Designing a minibinder for an HK97 gp10 family phage protein

How can one small protein satisfy both a greasy helical surface and the exposed edge of a β-strand? This site, on an HK97 gp10 family protein from an uncultured Caudovirales phage, presents both, with charged side chains along the borders. All structures and binding outcomes here are computed predictions, and none comes from an assay.

Target: MSMEFKIGFTAKTSLDQLKQVMAQVQKLPQEAYNHFKSITPIDTGNARSRTSLKSNKTIEADYPYAKRLDEGWSRQAPRGMIKPTEEFINKRIKQITGR

Starting binder: MVNKALEALIIIISLLFFPQESKSGKGMRLDLNKPRNKPVAEERFDRAIKALKESDDVSDEDVEEIREMFEEFLRSLD

Computed backbone of the complex, before any changes:
């Protein structure tokens, strides 16, 4: 994968990759939100249903015990939601940009 | 020239798409963008577009398509 990105690189191929990077970045907020929800503990007062992606590209966990879940109070998410989601985002950016 | 544009795009993504926890009075938020970096990102993008237009490597149509995609991305961040 990364070898082909570096070898055989042309102006046309480079432009196609720029377009692909932009298209993938536009999907990243939804991917991050889906990941955040997937790791939010199940059966904890509808925490997943109270999690949303806002138009300003913010993931909001709108329930009063969110901080406690994020501190690992549930064994279903011992590292919470924020930190693993940040790690997911950083990994996706590296994959998208080829870094 | 196009390699320089790709490098600029990576920098712009890093300036705009930077997750940070923020506080909400009722719960918890994870902000996915950094809107105060938007003016700097726009300036870097404008310079990259100008460099692409001055290059013989890409057509004006392709440059315009990239510009439209980037502007749409910026609008999605509000």
């Amino acid at each position: 994968m990364s070898m082909e990105f570096k070898i055989g690189f042309t102006a046309k191929t480079s432009l196609d990759q720029l377009k692909q990077v932009m298209a993938q970045v536009q999907k990243l907020p939804q991917e991050a939100y889906n990941h955040f929800k997937s790791i939010t503990p199940i059966d904890t007062g509808n925490a997943r249903s109270r999690t949303s992606l806002k138009s300003n590209k913010t993931i909001e966990a709108d329930y009063p015990y969110a901080k406690r879940l994020d501190e690992g109070w549930s064994r279903q998410a011992p590292r919470g939601m924020i930190k693993p989601t940040e790690e997911f985002i950083n990994k996706r950016i590296k994959q998208i940009t080829g870094r | 020239m196009v390699n320089k544009a790709l490098e600029a795009l990576i920098i712009i993504i890093s300036l705009l798409f930077f997750p940070q926890e923020s506080k909400s009075g009722k719960g918890m938020r994870l902000d996915l963008n950094k809107p105060r970096n938007k003016p700097v990102a726009e300036e870097r993008f404008d310079r990259a577009i100008k460099a692409l237009k001055e290059s013989d490597d890409v057509s004006d149509e392709d440059v315009e398509e990239i510009r439209e995609m980037f502007e749409e991305f910026l609008r999605s961040l509000d």

The 78-residue binder lays its first and third helices against the target's helices and pairs a short strand with the target's strand. Each design is compared with the working design, the best so far.

1. What does Leu9→Phe do in the binder's first helix? Prediction: affinity is essentially unchanged, and the edit is not kept. Leucine touches target Leu18, Val21 and Met22, while the ring reaches only Leu18. Binder Asn33 gains a hydrogen bond to the backbone of target Asn56, with no net benefit.

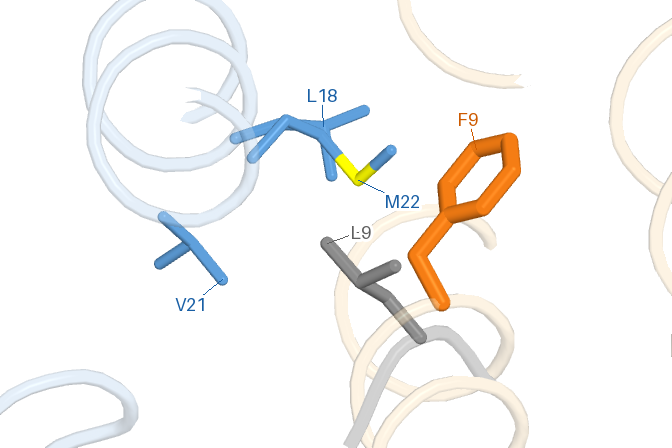
Leu9→Phe beside target Leu18, Val21 and Met22, with the old side chain gray, the new one orange and target residues blue. Here and below, any dashes link polar atoms that lie close in one sampled model; some don't hold up in repeat predictions, and the text doesn't count them.

2. How does the binder take Asp31→Leu + Leu32→Glu + Val58→Trp? Prediction: it binds worse, and the edits are dropped. Binder Asp31 originally hydrogen-bonds to target Thr58, Leu32 lies against target Pro29, Ala32, Lys57 and Ile59, and Val58 grazes target Leu15. The variant cannot be placed reliably, so its contacts are unknown. Putting a charge into a largely nonpolar niche is one plausible cost.

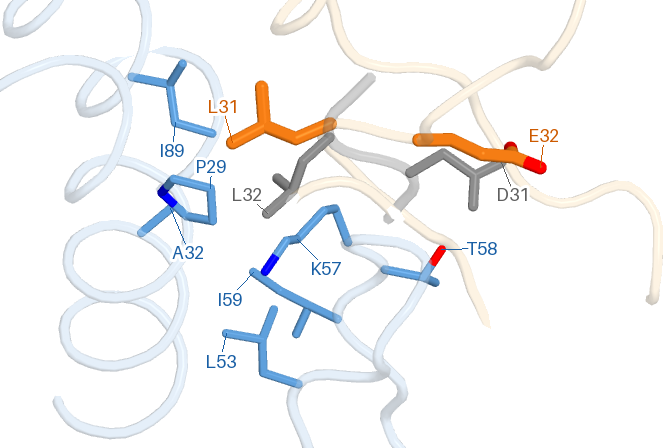
Leu32→Glu and Asp31→Leu, overlaid on the earlier pose, near target Pro29, Ala32, Lys57, Thr58 and Ile59.

3. What about a flexible side chain in the first helix, Leu9→Met? Prediction: no appreciable change, so leucine stays. Methionine holds target Leu18 and Met22 but misses Val21. This position seems to tolerate several hydrophobic shapes.

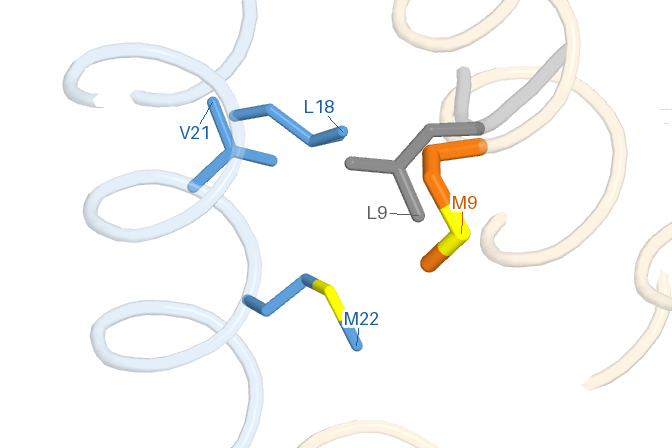
Leu9→Met with target Leu18, Val21 and Met22.

4. What follows from Asn33→Val, in the loop after the binder's strand? Prediction: the edit is expected to enhance affinity, and it enters the working design. Asparagine only brushes target Lys57, whereas valine rests against it, probably using the hydrocarbon stem of the lysine. Binder Ser76 and Leu77 also gain hydrogen bonds to target Asn56 and Lys57, respectively, so part of the benefit may be indirect.

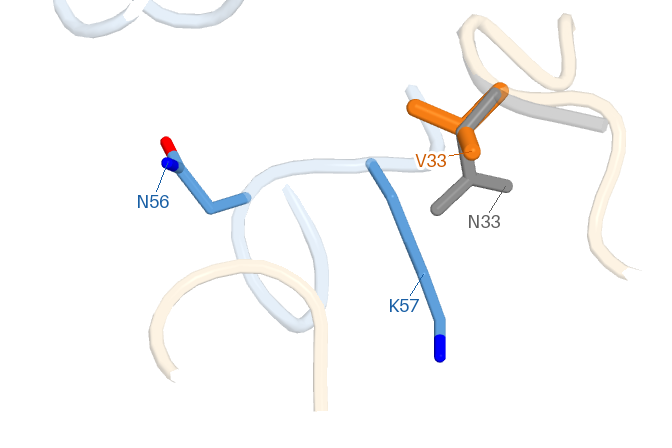
Asn33→Val beside target Asn56 and Lys57.

5. How do Ile10→Gln + Ile13→Lys + Leu30→His fare in the first helix and strand? Prediction: a large loss, and none is retained. Binder Gln10 still meets target Thr97, and Lys13 brings a charge against target Val25 and Ile93. His30 keeps the backbone bond to target Ile59 but loses leucine's packing against Ile59 and Thr85. Polar groups probably pay to shed water here and get little back, though the three effects cannot be separated.

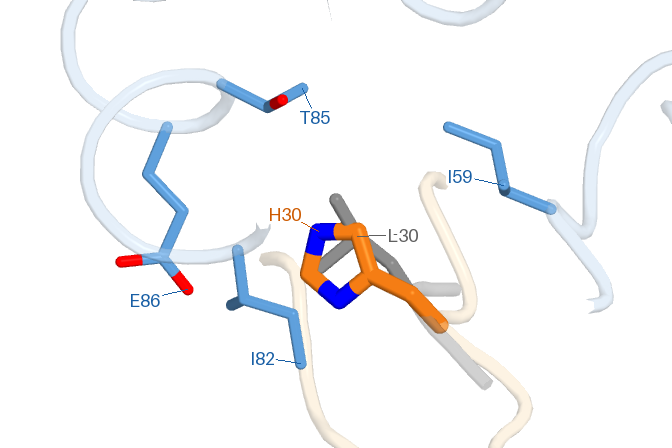
Leu30→His among target Ile59, Ile82, Thr85 and Glu86.

6. What does one hydroxyl do, with Phe73→Tyr in the third helix? Prediction: it weakens binding, so phenylalanine remains. The ring keeps target Gln26 and adds Val25, so the contacts alone do not explain the loss. Perhaps the hydroxyl is partly buried without a partner.

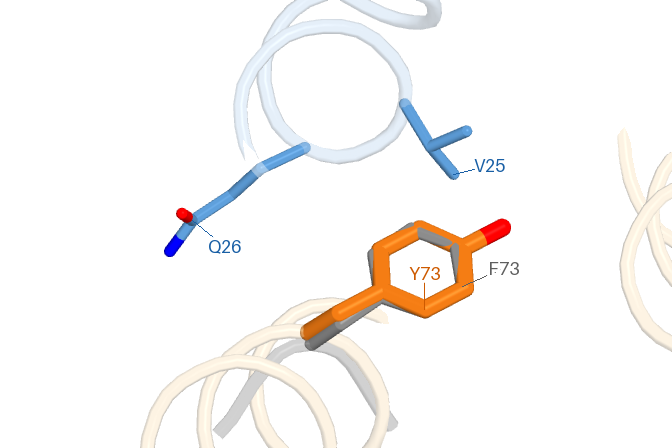
Phe73→Tyr next to target Val25 and Gln26.

7. Where does Leu6→Val + Met69→Gly + Asp78→Asn leave the binder? Prediction: about level with the working design, which stands. Binder Val6 keeps target Leu18 and adds Gln17. Gly69 gives up methionine's packing on target Lys19 and Met22, while Asn78 gains a backbone hydrogen bond to target Ser55. Either the methionine matters little or the new contacts compensate.

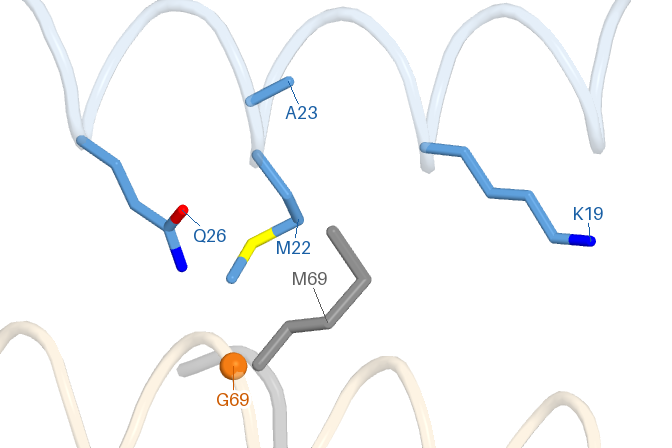
Met69→Gly opposite target Lys19, Met22, Ala23 and Gln26.

8. What comes of Gly25→Ser + Leu52→Tyr + Met69→Ala? Prediction: the design outperforms in silico, and all three edits carry forward. In the second helix, binder Tyr52 reaches target Leu15 and hydrogen-bonds to the backbone of target Ala11, where leucine made no lasting contact. Ala69 still touches target Met22, and loop residue Ser25, like the glycine, has no steady partner. Binder Lys26 gains a backbone bond to target Tyr63, while Asp62 loses its salt bridge to target Lys19 and the hydrogen bonds gained in design 4 disappear. No edit can take sole credit.

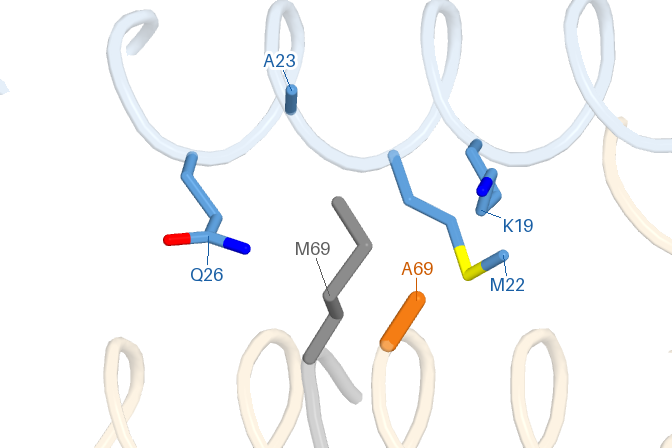
Met69→Ala facing target Lys19, Met22, Ala23 and Gln26.

9. Does Val2→Ala, at the start of the first helix, matter? Prediction: affinity holds steady, and the edit is left out. Valine only skims target Ser14 and Gln17, and alanine makes no stable contact, so there was probably little to lose. Binder Tyr52 also slips off target Leu15 without evident cost.

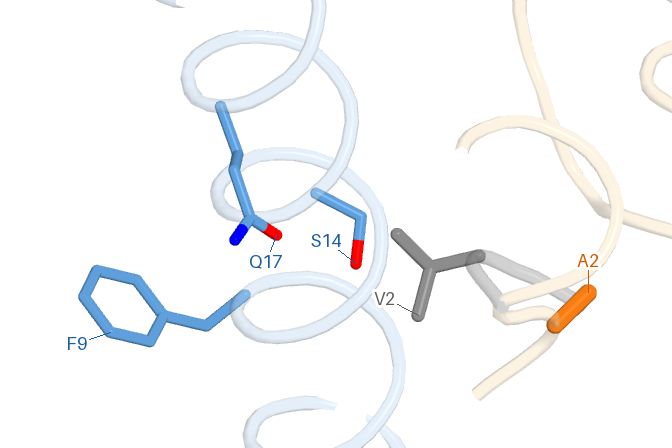
Val2→Ala near target Phe9, Ser14 and Gln17.

10. What is the effect of Pro19→Ala + Glu21→Leu + Tyr52→Phe? Prediction: the design binds far worse and is set aside. In the loop before the strand, binder Ala19 loses proline's contact with target Ile89, and Leu21 forfeits glutamate's salt bridge to target Lys67. Phe52 still covers target Leu15 but has no hydroxyl for the backbone of Ala11. Any of these losses could contribute.

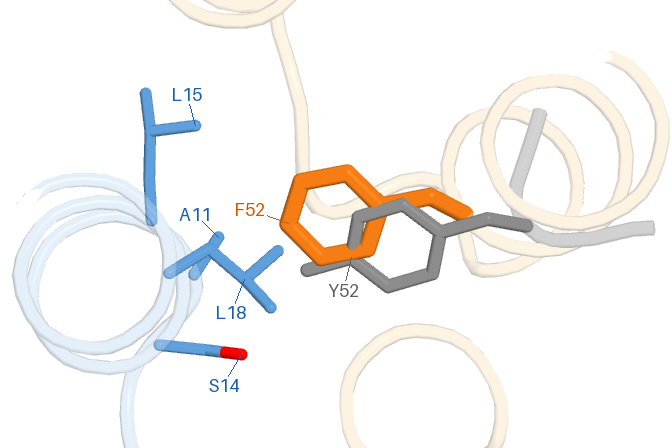
Tyr52→Phe with target Ala11, Ser14, Leu15 and Leu18.

11. How does Gly27→Lys + Val33→Pro + Ala69→Gln compare? Prediction: it underperforms badly in silico and is discarded. Binder Lys27 forms salt bridges to target Glu60 and Asp62, which glycine cannot do. However, Pro33 leaves target Lys57 for Ile89, and Gln69 trades target Met22 for Lys19. The loops may depend on glycine's freedom or resist proline's rigidity; either way, new salt bridges do not guarantee a predicted gain.

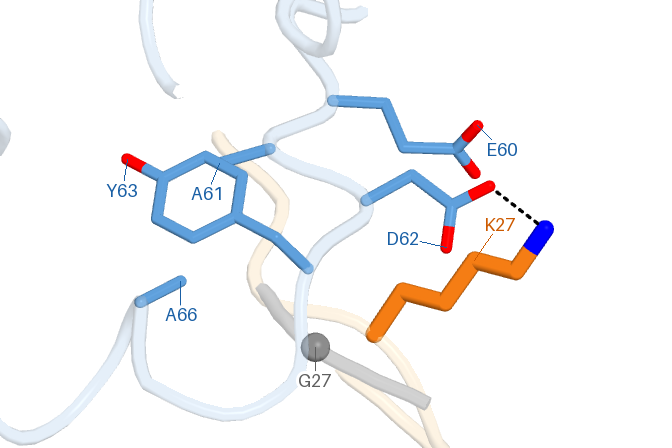
Gly27→Lys near target Glu60, Ala61, Asp62 and Tyr63.

12. What happens with Phe17→Ile + Glu72→Gln + Leu77→Phe? Prediction: a gain, making this the working design. In the loop after the first helix, binder Ile17 keeps target Val25 and exchanges Leu28 and Pro29 for Ile93. At the end of the third helix, Phe77 settles on target Gln26 and Pro29, where leucine had only grazed Lys57. Gln72 has no persistent contact. The two hydrophobic residues may share this surface better, but neither is tested alone.

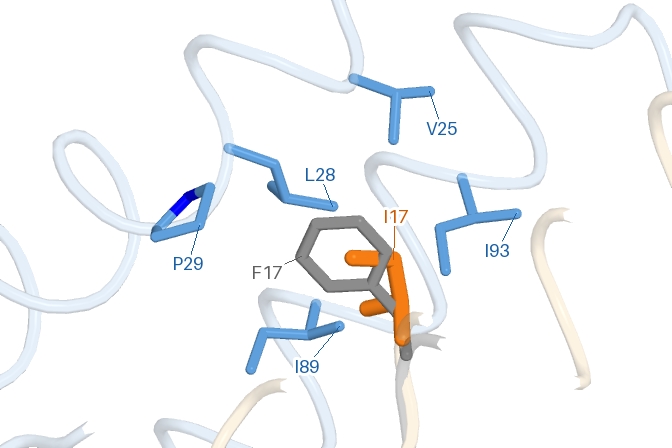
Phe17→Ile among target Val25, Leu28, Pro29, Ile89 and Ile93.

13. What do Glu21→Pro + Met28→Val + Val33→Ile do in and around the strand? Prediction: together they reduce affinity, and none is adopted. Binder Pro21 cannot form the salt bridge to target Lys67. Val28 preserves the backbone bond to target Ala61 but loses methionine's packing against Phe36 and Ala61, probably for lack of reach. Ile33 meets target Lys57 just as valine does.

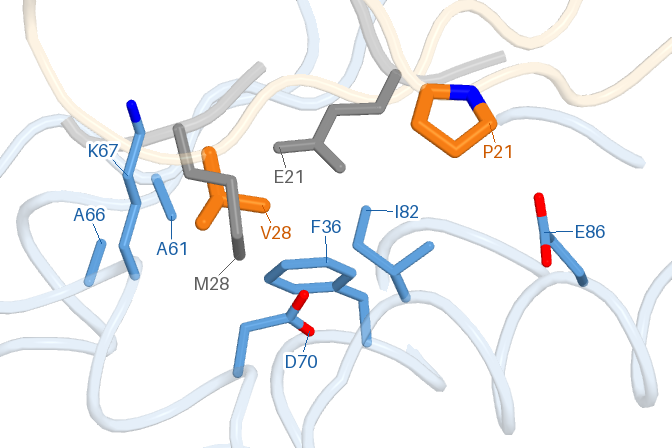
Met28→Val and Glu21→Pro with target Phe36, Ala61, Lys67, Asp70 and Ile82.

14. How does the interface respond to Leu9→Tyr + Glu21→Met + Gly27→Met? Prediction: binding weakens sharply, so the working design stays. Binder Tyr9 keeps all three of leucine's partners, although Ala5 and Leu6 come away from target Leu18. Met27 lies against target Glu60 and Asp62, and Met21 loses the bridge to target Lys67. Both designs that replace Gly27 fare badly, hinting that this loop needs glycine.

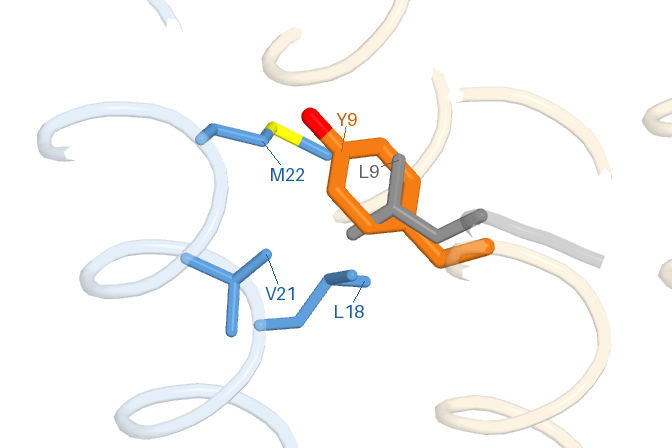
Leu9→Tyr against target Leu18, Val21 and Met22.

15. And Leu6→Tyr + Glu21→Asn + Ser76→Pro? Prediction: a steep loss, and the edits go no further. Binder Tyr6 keeps target Leu18, adds Val21 and hydrogen-bonds to the backbone of Thr97. Yet Asn21 loses the bridge to target Lys67, and Pro76, a poor fit for a helix, gives up serine's contact with target Gln26 and the backbone bond to Asn56. Every design replacing Glu21 underperforms in silico, which suggests its charge matters, though other edits always accompany it.

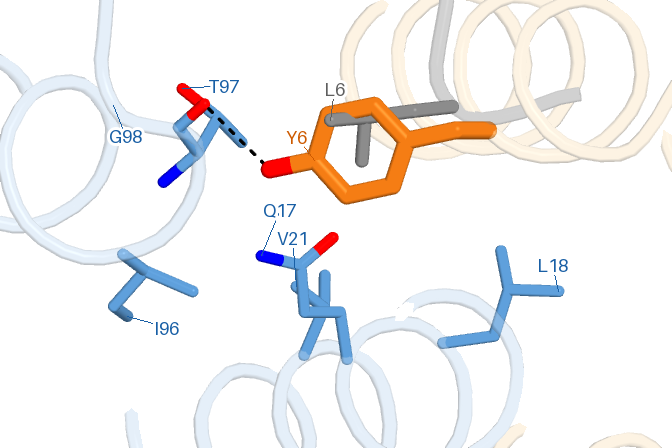
Leu6→Tyr with target Gln17, Leu18, Val21 and Thr97.

16. What results from Leu30→Ile + Val58→Glu + Glu65→Gln? Prediction: affinity is expected to fall greatly, and the edits are not kept. Binder Ile30 maintains strand pairing and trades target Thr85 for Phe36. Glu58 moves from the fringe of target Leu15 to that of Ala11, and Gln65 loses the salt bridge to target Lys19. Binder Ile17 also leaves target Val25 and Ile93, so the disturbance seems to spread beyond the edited positions.

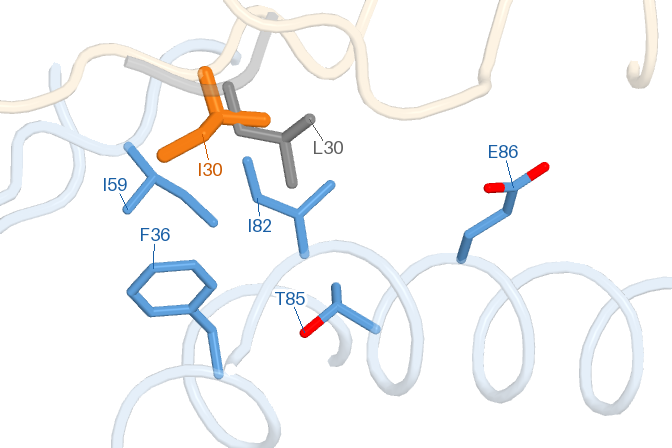
Leu30→Ile among target Phe36, Ile59, Ile82, Thr85 and Glu86.

The best overall is design 12, which is predicted to bind far better than the start, with a confidently modelled interface. It carries Phe17→Ile + Gly25→Ser + Asn33→Val + Leu52→Tyr + Met69→Ala + Glu72→Gln + Leu77→Phe.

Final binder: MVNKALEALIIIISLLIFPQESKSSKGMRLDLVKPRNKPVAEERFDRAIKAYKESDDVSDEDVEEIREAFEQFLRSFD

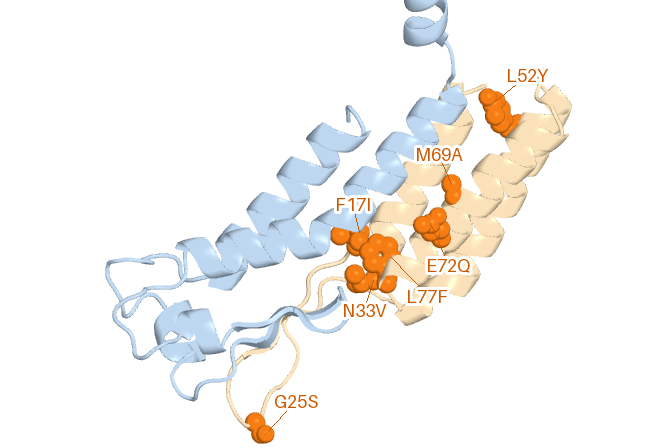
The final complex, with the target pale blue, the binder pale orange and side chains that differ from the start as orange spheres.

So what does this target want? The predictions favor nonpolar cover for its helices: binder Leu6, Leu9, Ile13 and Ile17 over target Leu18, Val21, Val25 and Ile93, and binder Phe70, Phe73 and Phe77 along target Met22, Gln26 and Pro29. They favor a strand segment whose Met28, Leu30 and Leu32 bond to the backbone of target Ala61, Ile59 and Lys57, followed by valine at 33. With less certainty, they favor a small residue at binder position 69, tyrosine at 52, glycine at 27, and glutamates at 21 and 65 facing target Lys67 and Lys19.

They disfavor a hydroxyl on binder Phe73 and, judging from combined edits, polar or charged residues at 10, 13, 30 and 32, or new prolines at 21, 33 and 76. Extra contacts appear worth having only when the existing packing and charge pairs survive.